Client: What is the starting design, and how does it sit on its target?

Consultant: It is an 89-residue helical minibinder against a bacterial 8-oxo-dGTP diphosphatase. All structures and binding effects here come from computation, not from experiment.

Client: These are the sequences I have.

Target: MENGKLRICEEFEKLNIPHWIKPTPFLTVDGIVKIFAPEFKGIVLIKRKNPPLGFALPGGFVDYGENVENALKREMKEEINLDVKIEKLLGVYSNPNRDPRMHTASAVFVCSANALPKAGDDAKETFVFKLEDIPFKELVFDHSTILKDFISMI

Starting binder: GLEELKKEIKKKVEKVAEKYKGKDRKKSRDEIAKVLKKFLKENAEKYTFVELMQIIIDVLEAVLGGDIPLYATVFDIVLLFGVKIFYGH

Modelled complex:
């Protein structure tokens, strides 16, 4: 199930869920956070401490009752301790196999901040990469595709 | 054990469901979800996602099985919270 096939989480299949509850993808957000201090320094990536290991865009799940913009701002505060300005929605990335853990779709935003990032919670290291230095081979999920799309638009 | 854990959380959910019966449905939803989120947090290191979520399903079926919209909404809230605890971004 984690091998690139459409997944309902294997663990969900073990649950005795009433048939009238229909599975849907989990909604996530990710941010391409441009850092200016005062000139452009790069974009923020985090180093994951849990599988899949590697670099990722900062982001997370959208909470029940929360819109995607507020989820994005909340996650940026939580993960990289920045108050970001959302500039645009880059797109919705919804390949069923993009997340090896479960079926997710991500609303990806281009953002800016005028301060350097700090790890908000204990577990994640943050990095600012110039565009030419983005470690594409070490990106997890579909984040290499996302960042290639972003770069092609600028 | 799991059976004792189920009995304890069922009692808490029953009390909250009865306390807010006939009251604002949003408040009933949120208070039941709050009890179940706390249950997940308190037990996540001892038990698996499947074990805890199956208890929650059984309890929601027992206590809210007659109110499908409330059951479904509480389940959605709590499921996402469990996913975040066990599988976070």

Consultant: The binder's third helix lies along the target's E11 to N16. Its fourth helix covers the target's I17 to I21 loop and reaches F12, F26, F61 and Y64. Binder K84 forms a salt bridge with target D63, and the binder's tail hydrogen-bonds to target R48 and R101. This is the baseline, and each design is built on and compared with the best so far.

Client: What happens with F75L+L80E?

Consultant: Binder F75 rests against target I17 and I21, and binder L80 against target F26, F61 and D63. The design ranks lower, and its placement on the target is uncertain. Glutamate beside aromatic rings and an aspartate is probably unfavorable, but the smaller side chain at 75 could also be responsible.

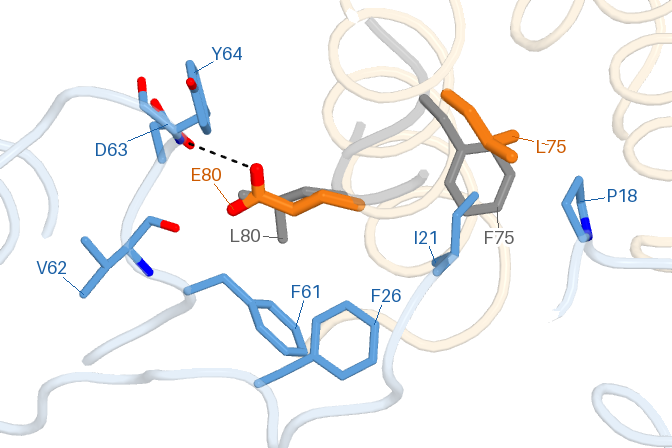
F75L+L80E near target P18, I21, F26, F61, V62, D63 and Y64, with old side chains in gray, new ones in orange and target residues in blue. In every panel, a dashed line is a polar contact in that particular model; only those that persist from model to model count as bonds in the text.

Client: What about A72Y?

Consultant: Binder A72, in the fourth helix, touches target W20. Predicted affinity is essentially unchanged. Tyrosine reaches target I21 as well, while binder V83 loses target F12. There seems to be room for a ring here, but no net reward, so alanine stays.

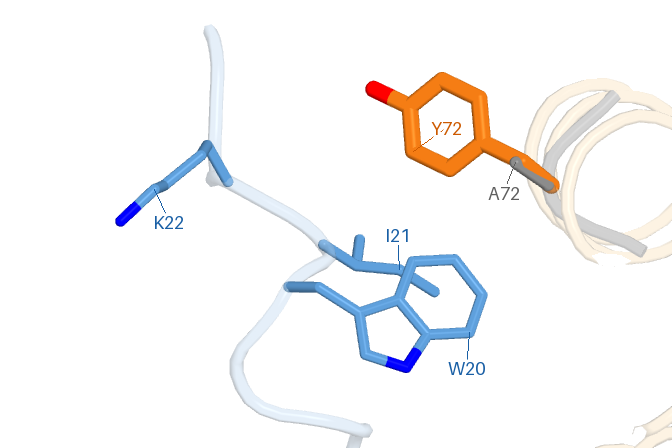
A72Y with target W20, I21 and K22.

Client: And I68L?

Consultant: Binder I68 also leans on target W20. This design ranks about level with the baseline and is not kept. Leucine holds the same contact, as expected of a similarly sized hydrocarbon, and binder Y87 picks up target I8.

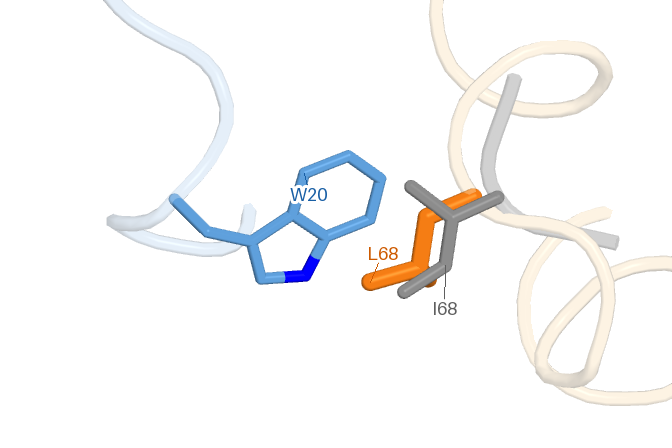
I68L beside target W20.

Client: How does V83L fare?

Consultant: Binder V83 nestles among target F12, F26, F61 and M102. The design is expected to be a weaker binder, and no reliable bound arrangement emerges. Leucine may be too long for this enclosed spot.

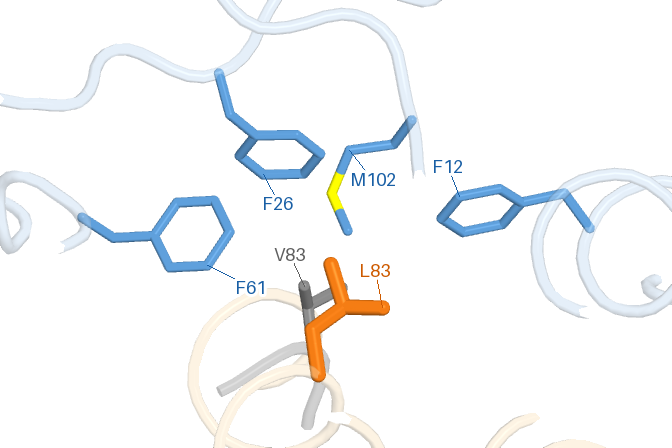
V83L among target F12, F26, F61 and M102.

Client: What does I57M do?

Consultant: Binder I57, in the third helix, meets target L15 and N16. The modelled interface deteriorates, leaving the docking too uncertain to read contacts from. Perhaps compact, branched isoleucine fits this loop more snugly than flexible methionine.

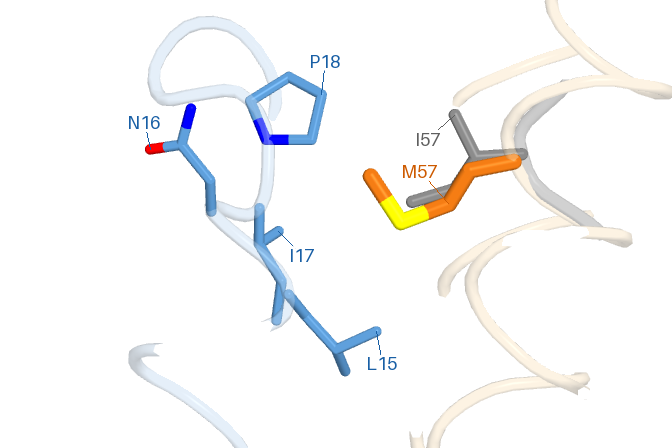
I57M with target L15, N16, I17 and P18.

Client: And I68R?

Consultant: This again replaces the binder isoleucine against target W20. Predicted affinity increases sharply, and I68R joins the baseline. Arginine still lies against W20. Binder R29 gains target Y64 and binder Y87 gains target I8, while binder L80 loses target D63 and binder V83 loses target F26.

Those shifts alone do not explain so large a gain. Arginine can lay its positive charge over a tryptophan ring while staying partly in water, which might be why it helps where leucine does not.

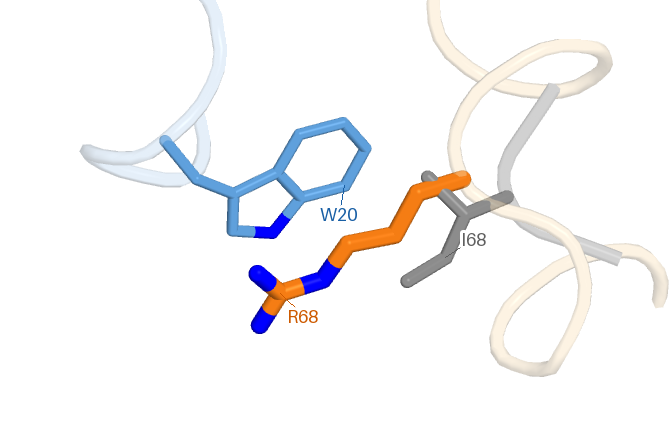
I68R beside target W20.

Client: What comes of L79N?

Consultant: Binder L79 contacts target F12 and F26. The ranking hardly moves, so leucine stays. Asparagine keeps only F12. Binder V83 trades target F12 for F26, binder L80 regains target D63, and binder A72 leaves target W20. The neighbors may be compensating for the polar side chain.

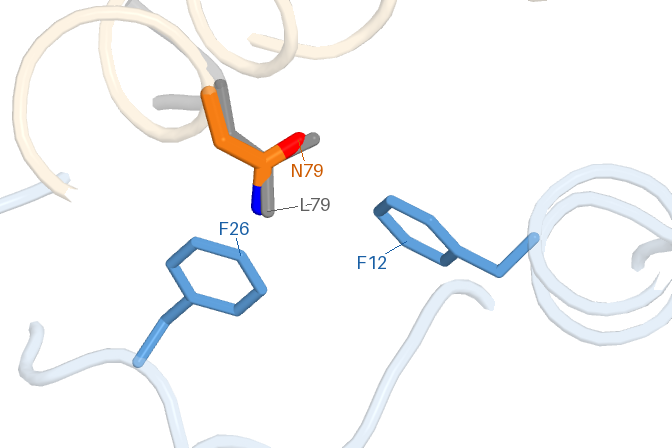
L79N with target F12 and F26.

Client: What about G82A?

Consultant: Binder G82 is in the fourth helix, with no lasting hold on the target. The modelled interface is no better or worse, and the edit is dropped. Alanine makes no regular contact either, and its greater preference for helices brings no visible benefit.

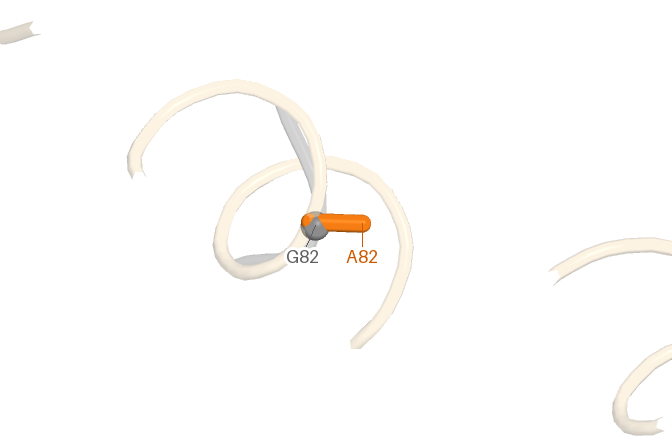
G82A, with no target residue near enough to be drawn.

Client: How about Y71F?

Consultant: In the baseline, binder Y71 lies against target P18, W20 and I21. Predicted affinity holds steady, and tyrosine is retained. Phenylalanine keeps those contacts, suggesting that the ring matters more than the hydroxyl. Elsewhere, binder E61 gains target P18, binder A72 loses target W20, and binder Y87 loses its hydrogen bond to target E11.

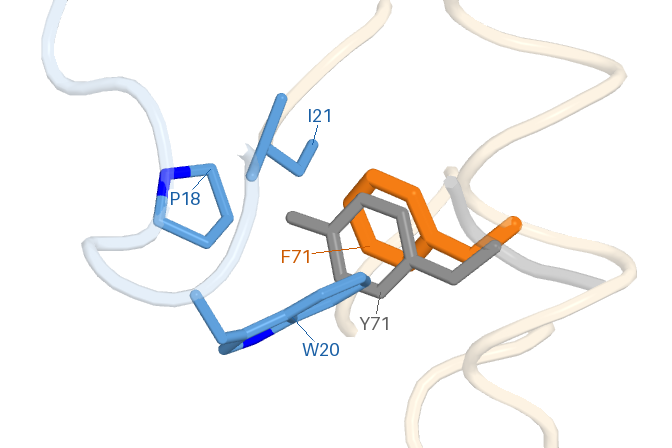
Y71F with target P18, W20 and I21.

Client: And K84P?

Consultant: Binder K84 pairs with target D63, though it also sits near the like charge of target R74. The design ranks far lower. Proline touches target F61 but cannot form the salt bridge, and new contacts from binder L80 to target D63 and binder V83 to target F26 do not compensate. Proline may also distort the helix.

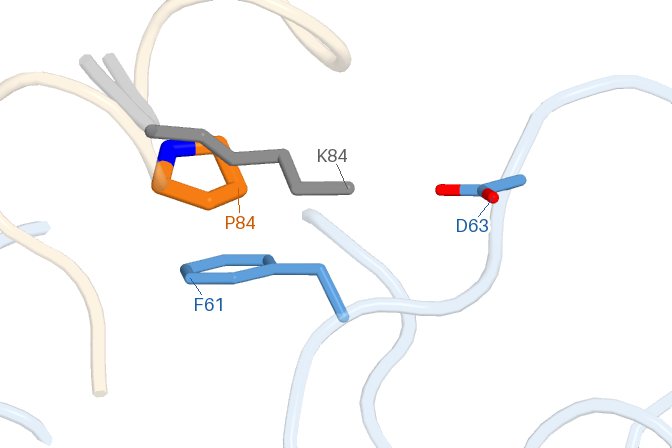
K84P with target F61 and D63.

Client: What happens with K6E+D76K?

Consultant: Neither binder K6, in the first helix, nor binder D76, in the fourth, consistently touches the target. This design is expected to be a stronger binder, and both edits enter the baseline. Binder K76 hydrogen-bonds to the backbone of target K22, binder A72 gains target I21, and binder E6 stays out of contact. Lysine can donate a hydrogen bond to a backbone carbonyl, which aspartate normally cannot. That is a plausible reason, but neither edit appears alone.

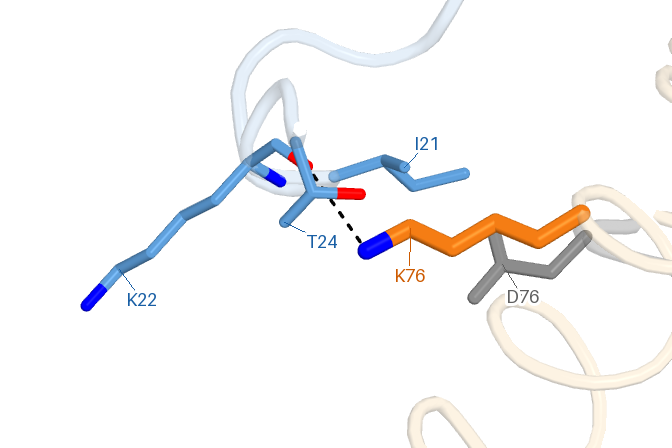
D76K with target I21, K22 and T24.

Client: What does H89T do?

Consultant: H89, the binder's last residue, only grazes target R48 and R101 in this baseline. The modelled interface improves, so H89T is carried forward. Threonine makes a backbone hydrogen bond with target R48, rests against target F61 and hydrogen-bonds to target E79 and K124. Binder V50 gains target L15 and binder V83 gains target I8, though hydrogen bonds from binder R29 to target Y64 and binder Y87 to target E11 disappear. A small residue with both a hydroxyl and a methyl probably suits this partly polar, partly aromatic site.

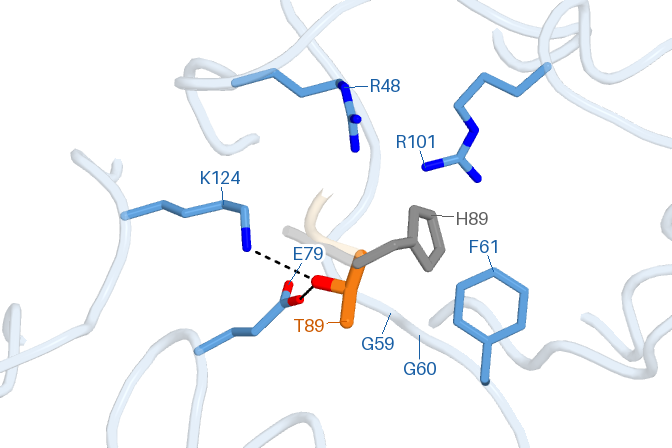
H89T with target R48, G59, G60, F61, E79, R101 and K124.

Client: How does V83Y+K84A fare?

Consultant: Binder V83 now touches target I8 and F12, while binder K84 touches target F61 and pairs with D63. Predicted affinity decreases steeply. Tyrosine meets target F12 and M102, and alanine has no persistent partner. Binder I57 loses target N16, and binder Y87 shifts from target I8 to E11. Crowding at 83 and the missing salt bridge could both contribute, but their shares cannot be separated.

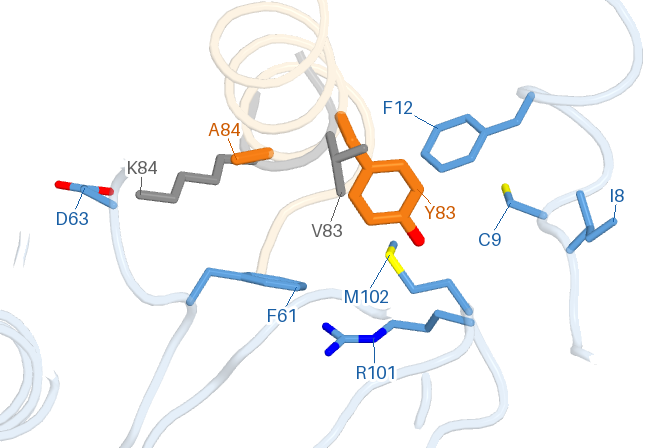
V83Y+K84A with target I8, C9, F12, F61, D63, R101 and M102.

Client: What about E61L?

Consultant: Binder E61, in the third helix, just brushes target P18. The design ranks below the baseline. Leucine finds no stable contact, and binder A72 loses target I21. The contacts explain little here, though an exposed position may favor a charged side chain over a greasy one.

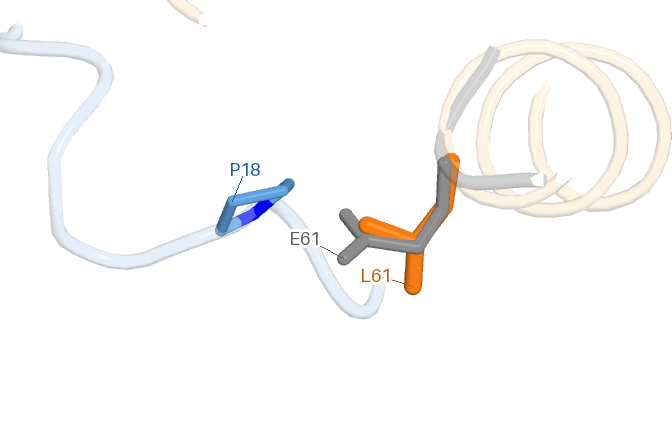
E61L near target P18.

Client: And K84F?

Consultant: This replaces the binder lysine that touches target F61, pairs with D63 and lies near R74. The result is expected to be a much weaker binder. Phenylalanine keeps the F61 contact, but the salt bridge is gone. Proline, alanine and phenylalanine all give up that bridge, which suggests it is worth more than relieving any repulsion from target R74.

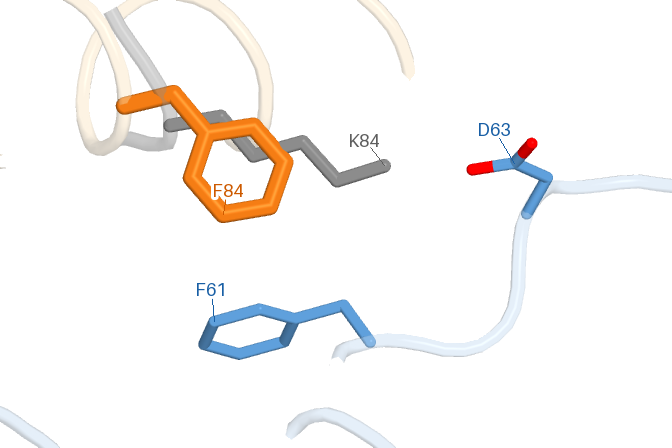
K84F with target F61 and D63.

Client: What comes of Y71S+Y87F?

Consultant: Binder Y71 covers target P18, W20 and I21, and binder Y87 touches target I8. The modelled interface deteriorates. Serine keeps only target W20, while phenylalanine meets target R7, I8 and E11. Binder R29, I57 and K76 pick up contacts, and binder V50, V83 and K84 shed some. Losing the ring at 71 is a likely cause, since phenylalanine is tolerated there, but Y87F may contribute.

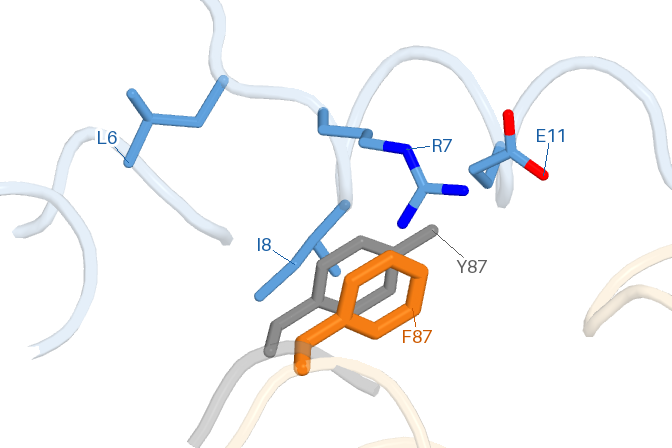
Y87F with target L6, R7, I8 and E11.

Client: Which design is best overall?

Consultant: The one carrying K6E+I68R+D76K+H89T. It ranks far higher than the start, and its interface is predicted with confidence. The hydrogen bond from binder K76 is not a steady feature of this model, so its role remains tentative.

Final binder: GLEELEKEIKKKVEKVAEKYKGKDRKKSRDEIAKVLKKFLKENAEKYTFVELMQIIIDVLEAVLGGDRPLYATVFKIVLLFGVKIFYGT

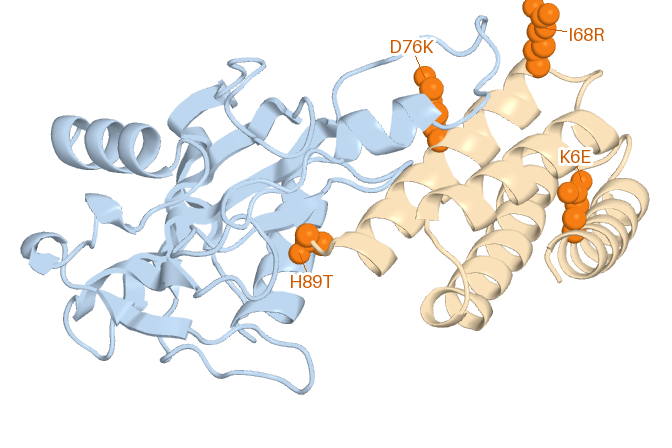
The whole final complex, with the target in pale blue, the binder in pale orange and side chains that differ from the start as orange spheres.

Client: So what does this target want from a binder?

Consultant: The predictions favor a largely hydrophobic face with a few well-placed polar residues. On the binder, that means arginine at 68 against target W20, lysine at 84 for target D63, and threonine at 89 among target R48, F61, E79 and K124. They also favor lysine at 76 together with glutamate at 6.

The hydrophobic face does best with isoleucine at 57 along target L15 to I17, valine at 83 by target F12, and probably an aromatic ring at 71 over target P18, W20 and I21. Binder F75 and L80 are worth keeping, though they change only as a pair. Binder F49, V50, M53 and Q54 line target E11 to N16 but go untested, while positions 72, 79 and 82 tolerate the substitutions tried.

The changes to avoid are removing the positive charge at 84, enlarging 83, putting methionine at 57 or leucine at 61, and, less certainly, placing an acid at 80 or a small side chain at 71.